# A minibinder against YbaZ

The target is YbaZ, a DNA base-flipping protein from Gammaproteobacteria.

Target sequence: MYLVLAQVPPGQVVSYGQLAELAGLGRAARWVGRTLSQLPVDTRLPWHRVLGAGGRISLPADSPGGREQRARLREEGVLLHNDRVDIRRHGWLTAK

The site spans helices and loops. It combines small target residues with accessible backbone groups, such as Gly17, Ala29 and Ala53, with the positively charged Arg30 and Arg56. The binder is a helical protein of 83 residues.

Starting design: MKKLIKKIEKKKEKLNYIEGTGEGSDKEVDKLFDETFKLLKKAAKKNAKAVKDQLQWFLDLVNDYGEEYSMYKKKVEKLLKLA

In silico complex, binder last:
């Protein structure tokens, strides 16, 4: 799973289920979410590029992780509308 | 209808959080999916167009979980046809 996550480019995003499937785990979204929540705070892995279904940000806006994720996505040029990313525009391997 | 949509939005917040953290027992998450579907079905029978976005969100969530909650897929798709 980490090797696949490391390949997601700046400005692009994946879902929890998509990341699991690309890593050969099936669409095990909760397992990915749990695993990412346990990453060290100083990780270099681009966990901020992993979103919930439909491009929704799973972490609350009033949490430290939620604020960081939103800030890092904005720095990469990812547009957020009502806590949703346009997967058609920003989806890794699915963008058109 | 506003009260029903508010209940659905609360379930959406919980389920989105659960997807991103993996929190909750399997039993708790199963119950949340069931309760959310029941609320969506009730709302869709009253006015499917009013909850089209919520129905699509739930379908997206079910699909992101793969086989685990796939029993809801066709049921939600049927409700979306009413919208």

All structures and binding effects described here are computed predictions, not laboratory measurements. Each candidate is made from, and compared with, the best design so far, called the incumbent.

## Helix 1 and the surface around target Ala53

How would you characterise the impact of E19R+L61M on the bound state?

The bound state is predicted to be destabilised. In the starting design, binder Glu19 in helix 1 rests against target Tyr16, Ala29 and Gly52 and hydrogen-bonds to the backbone of Ala53. Binder Leu61 meets the same alanine from helix 3. The candidate cannot be placed reliably on the target, and neither mutation can be blamed alone. The starting design remains the incumbent.

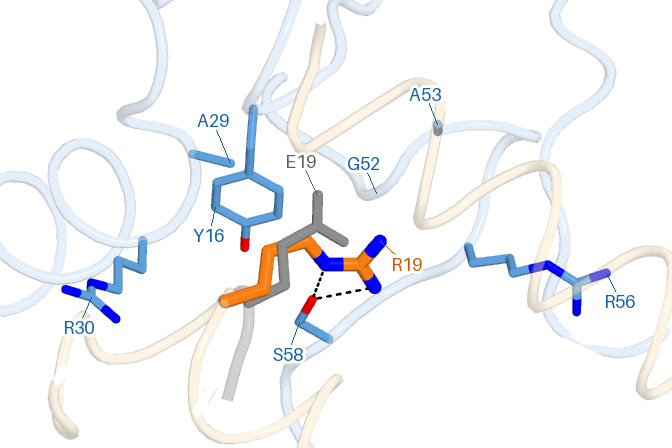
E19R near target Tyr16, Ala29, Arg30 and Ala53, with the old side chain in gray, the new one in orange and the target's residues in blue. Here and below, any dashes link polar atoms that lie close in one sampled model; the discussion ignores those that don't recur across predictions.

What's the likely effect of E19F?

Likely a loss in predicted binding, so the mutation is dropped. A phenyl ring cannot replace the hydrogen bond from binder Glu19 to the backbone of target Ala53. The position may need a polar side chain, although the candidate gives no dependable bound structure to confirm this.

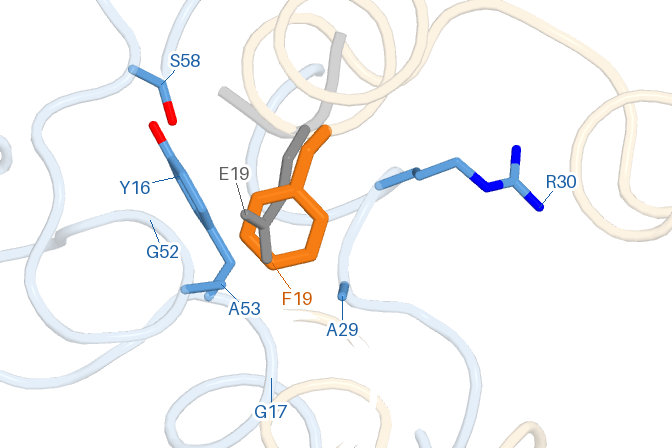
E19F beside target Tyr16, Ala29, Gly52 and Ala53.

Should Y69L go into the affinity-maturation round?

Optional; predicted binding seems unaffected. In this design, neither tyrosine nor leucine at binder position 69, in helix 4, keeps a consistent contact with the target. The incumbent retains Tyr69.

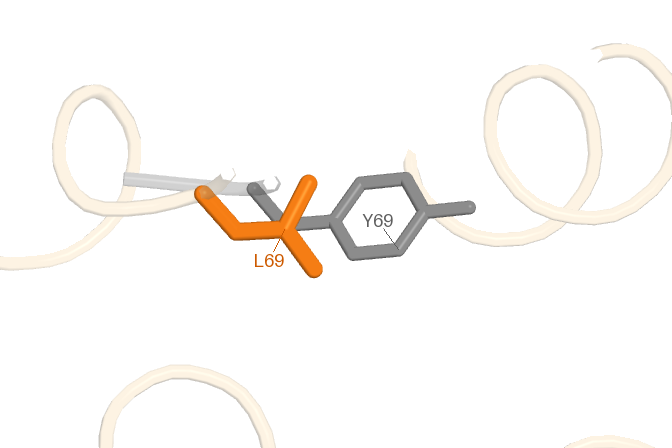
Y69L, with no target residue close enough to be drawn.

I'm deciding whether to order E19D+D64P. Does it bind better or worse than the incumbent?

Far worse; predicted binding drops sharply, with no reliable placement, and the pair is discarded. Binder Asp64 hydrogen-bonds to target Ser15 and the Gly17 backbone, forms a salt bridge with Arg27 and touches Ala53. Proline cannot supply those polar contacts and may distort helix 3, while aspartate shortens the reach of binder position 19. Either could contribute.

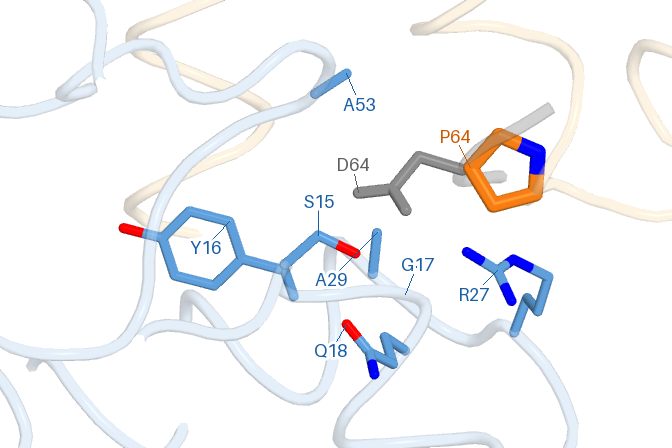
D64P laid onto the earlier design's pose, near target Ser15, Gly17, Arg27 and Ala53.

Is N16G affinity-enhancing, affinity-reducing or neutral?

Neutral, as modelled, so Asn16 stays. The backbone hydrogen bond from binder Asn16 to target Ser58 fades to a glancing contact with glycine, and packing against target Pro60 and Gly52 is lost. A new salt bridge between binder Asp60 and target Arg56 may compensate.

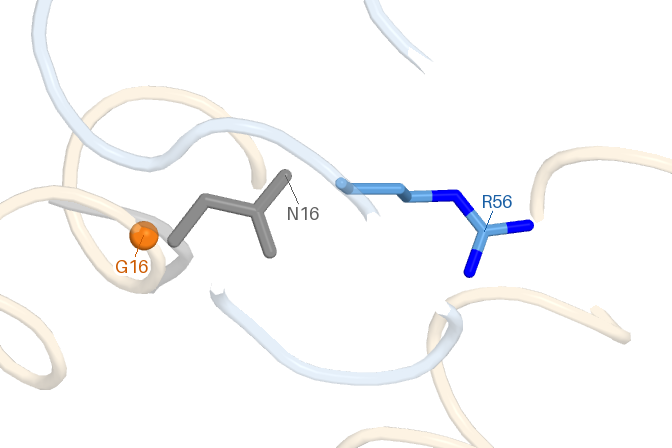
N16G shown with target Arg56.

## The flank facing target Arg56

What does K10R+W57Y do to the bound state?

It is predicted to stabilise it, and this candidate becomes the incumbent. Binder Tyr57 lies against target Arg56 as tryptophan did, while position 10 has no lasting contact before or after. Binder Asn16 gains hydrogen bonds to target Ser58 and the Ile57 backbone. Binder Lys12 no longer sits near target Arg56, possibly easing charge repulsion, though binder Gly22 loses its backbone hydrogen bond to target Arg30. The credit cannot be divided between the mutations.

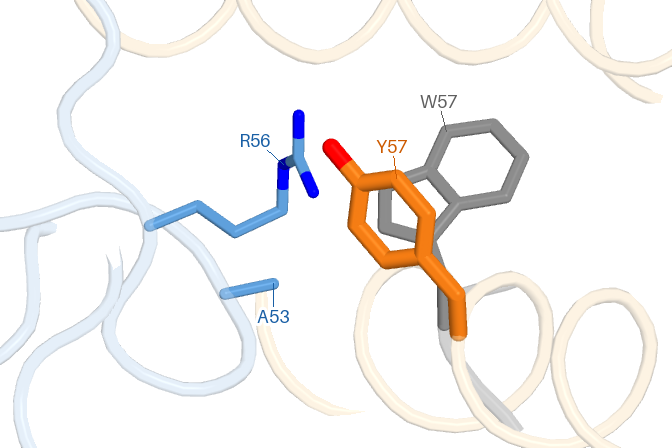
W57Y beside target Ala53 and Arg56.

What effect is K12Q likely to have?

Likely a gain in computed binding, and the mutation is carried forward. Neither the incumbent's Lys12 nor the new glutamine holds a regular contact with the target, so the contacts do not explain the gain. Removing a positive charge might suit this arginine-rich site at longer range.

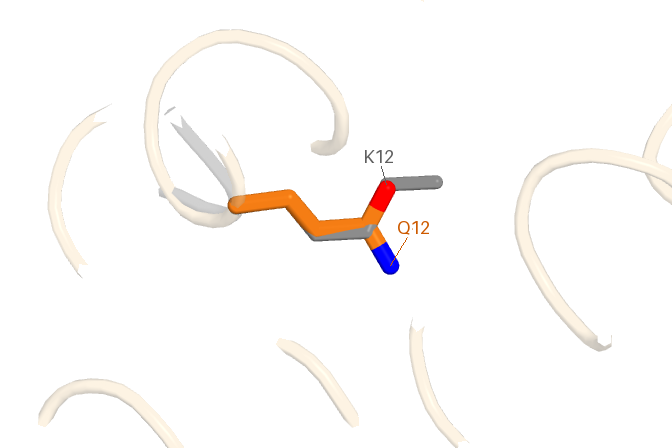
K12Q, with no target residue near enough to show.

## From target Ser15 to Arg30 and Arg56

Does N63M+D64N belong in the affinity-maturation round?

No; it is predicted to undermine binding and is set aside. Binder position 63 only grazes target Arg27 with either residue. Binder Asn64 keeps the contacts with target Ser15 and Ala53 and adds a backbone hydrogen bond with Ala29, but loses the Gly17 hydrogen bond and the Arg27 salt bridge. The missing carboxylate is a plausible cause, though D64N is not tested alone.

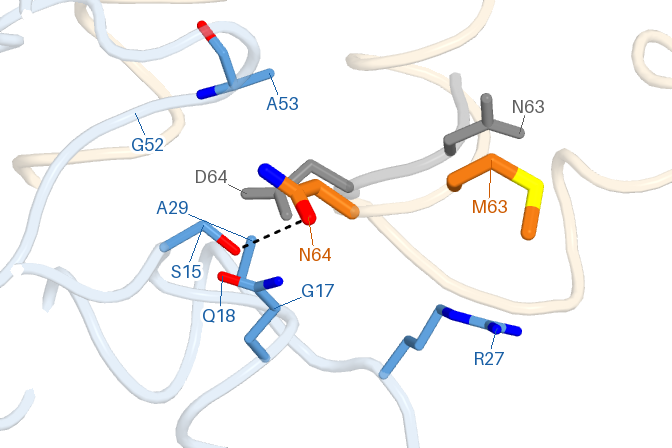
N63M+D64N near target Ser15, Gly17, Arg27 and Ala29.

If I order E19R+L61M on the current incumbent, should I expect better or worse binding?

Better; predicted binding improves, and both mutations are kept. Binder Arg19 still lies against target Tyr16, but hydrogen-bonds to the backbones of Ala29 and Arg30 in place of Ala53. Arginine is well suited to donating such bonds to backbone carbonyls. Binder Met61 preserves the packing against target Ala53.

Nearby, the backbone of binder Gly24 switches from target Arg30 to Arg34. Binder Ile18 and Glu23 also release target Arg30, which gains a salt bridge with binder Asp30. The same pair fares worse in the starting design, so its value appears to depend on one or more of K10R, W57Y and K12Q.

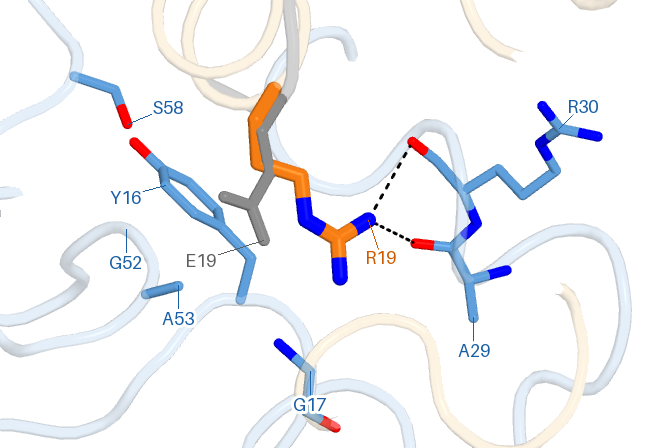
E19R among target Tyr16, Ala29, Arg30 and Ala53.

How would you classify Y57D: affinity-enhancing, affinity-reducing or neutral?

Strongly affinity-reducing in the prediction, so Tyr57 stays. Binder Asp57 forms salt bridges with target Arg56 and Arg84, but the binder shifts. Its Asp26 and Asp30 lose contacts with target Arg30, and its Gly24 loses the bond to target Arg34. An aromatic ring against Arg56 seems to support the overall fit better than a complementary charge does.

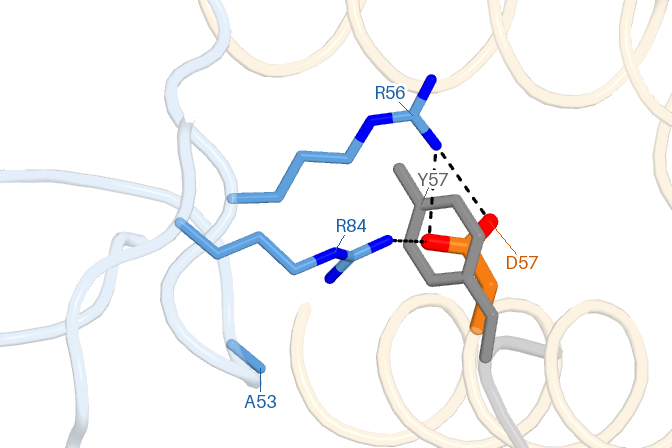
Y57D with target Ala53, Arg56 and Arg84.

How would you describe the impact of D64E on the bound state?

The modelled bound state is greatly destabilised, and Asp64 is retained. Binder Glu64 keeps the contacts with target Ser15, Gly17 and Ala53 and even adds a hydrogen bond to the Tyr16 backbone. The contacts do not account for the loss; perhaps the longer side chain fits only with strain.

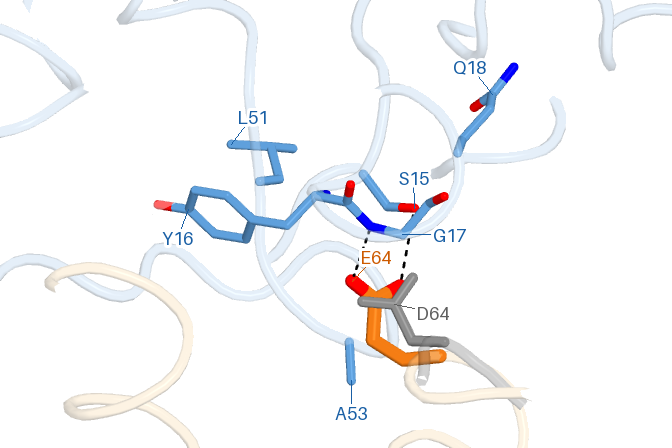
D64E beside target Ser15, Tyr16, Gly17 and Ala53.

What's the likely result of D60F?

Likely a large loss in predicted binding, so the incumbent stands. Binder Asp60 sits against target Ala53 and Gly54, whereas the phenylalanine candidate has no trustworthy bound arrangement. There may be too little room for a ring so close to this target loop.

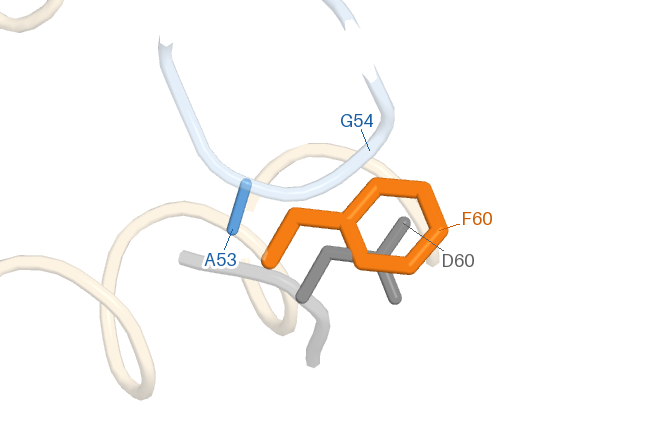
D60F next to target Ala53 and Gly54.

## The end of helix 1 and the neighbouring helices

Should G20K+D30E be taken into affinity maturation?

No; it is expected to undermine binding severely and is left out. Binder Gly20 lightly brushes target Tyr16, Gly33, Arg34, Ser58 and Leu59, a setting that lysine could overcrowd. Lengthening binder Asp30 could also disturb its salt bridge with target Arg30. With both changed and the placement uncertain, the causes cannot be separated.

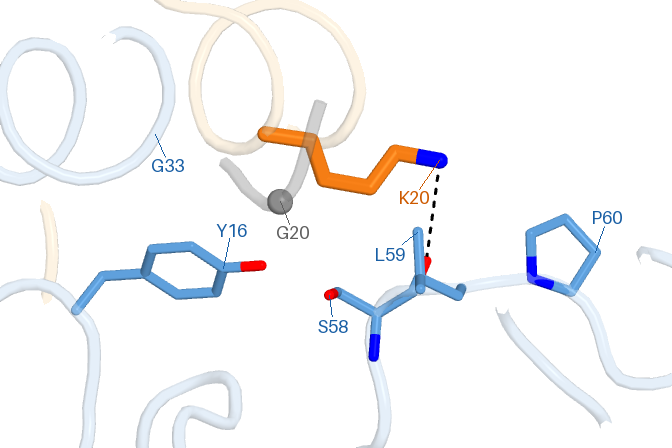
G20K among target Tyr16, Gly33, Ser58 and Leu59.

I'm considering ordering T21S+Y57F. Does it bind better or worse than the incumbent?

Worse; computed binding drops, and neither mutation is kept. Binder Thr21 makes only faint contacts, while Ser21 gains a backbone hydrogen bond to target Ser37. Binder Phe57 still rests on target Arg56, which gains a salt bridge with binder Asp60. These contacts leave the decline unexplained; the lost threonine methyl or tyrosine hydroxyl could matter.

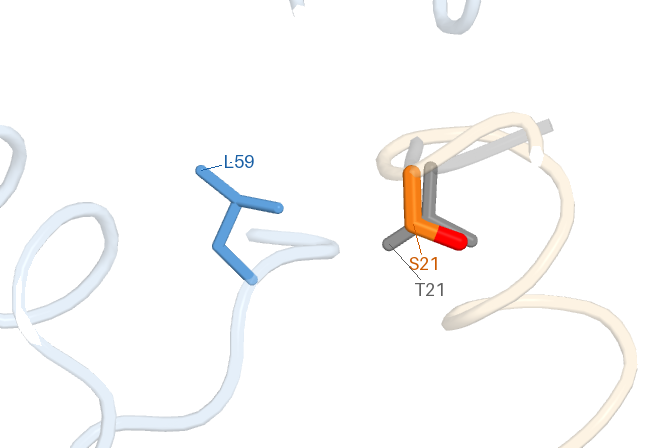
T21S near target Leu59.

Would you class M61R as affinity-enhancing, affinity-reducing or neutral?

Affinity-reducing, by a wide predicted margin, so Met61 stays. Both leucine and methionine at binder position 61 nestle against target Ala53, but arginine yields no convincing complex. A charged group probably suits this nonpolar contact poorly, especially with target Arg56 nearby.

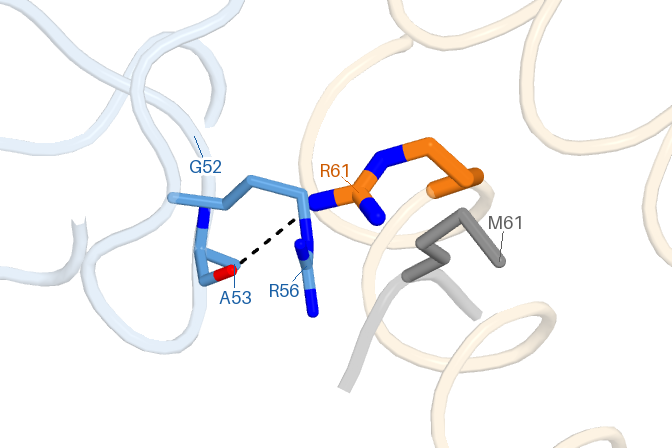
M61R beside target Gly52, Ala53 and Arg56.

How would you characterise the impact of Y69L on the current incumbent's bound state?

The bound state is predicted to be stabilised, and the mutation is adopted. Binder Tyr69 now hydrogen-bonds to target Arg30, which leucine only skims. With the smaller residue, binder Val29 gains packing against target Trp31, while binder Asp26 stops packing against target Arg30. Leucine may let helix 2 settle differently. That would fit its neutral result in the starting design, where Tyr69 does not engage the target.

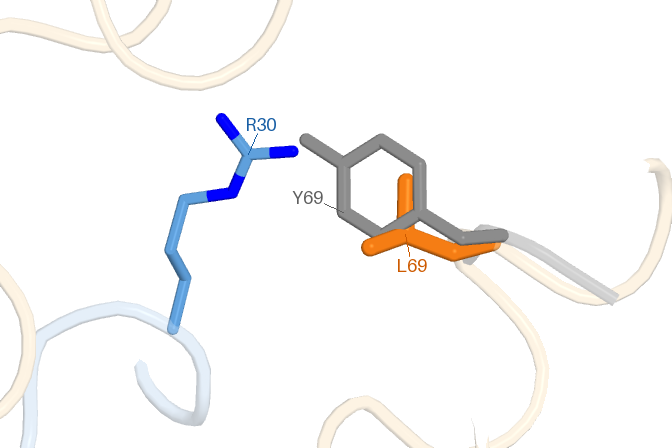
Y69L beside target Arg30.

## The whole interface

The best design carries K10R+K12Q+E19R+W57Y+L61M+Y69L and is predicted to bind far better than the starting design.

Final design: MKKLIKKIERKQEKLNYIRGTGEGSDKEVDKLFDETFKLLKKAAKKNAKAVKDQLQYFLDMVNDYGEELSMYKKKVEKLLKLA

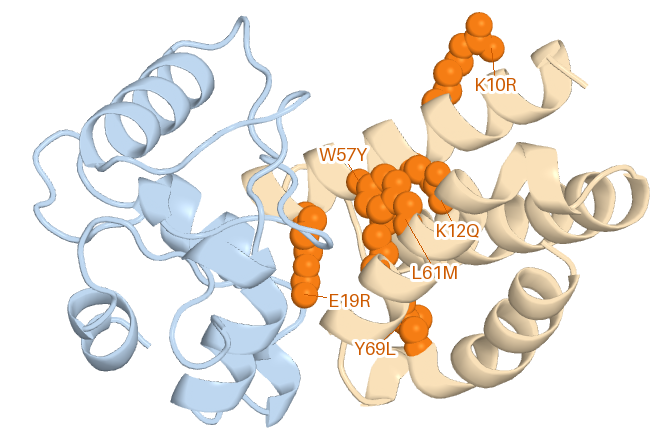
The final complex, with the target in pale blue, the binder in pale orange and the side chains that differ from the start as orange spheres.

On binder helix 3, the predictions favor aspartate at 64 for target Ser15 and Gly17, a nonpolar side chain at 61 against target Ala53, and an aromatic residue at 57, here tyrosine, against target Arg56. On helix 1, Asn16 hydrogen-bonds to target Ile57 and Ser58, while Arg19 reaches target Tyr16 and the Arg30 backbone. Arg19 with Met61, like Leu69, is favored only once other mutations are present.

Binder Asp26, Asp30 and Glu68 supply negative charge around target Arg30, and binder Tyr65 lies against it. Binder Ile18 and Val29 give target Trp31 nonpolar partners, and the backbones of binder Gly22 and Gly24 hydrogen-bond to target Arg34. Away from direct contact, glutamine is preferred to lysine at binder position 12.

The predictions argue against phenylalanine at binder positions 19 and 60, aspartate at 57, arginine at 61 and even the conservative glutamate at 64. More tentatively, since the evidence comes from a paired mutation, they favor keeping position 20 small.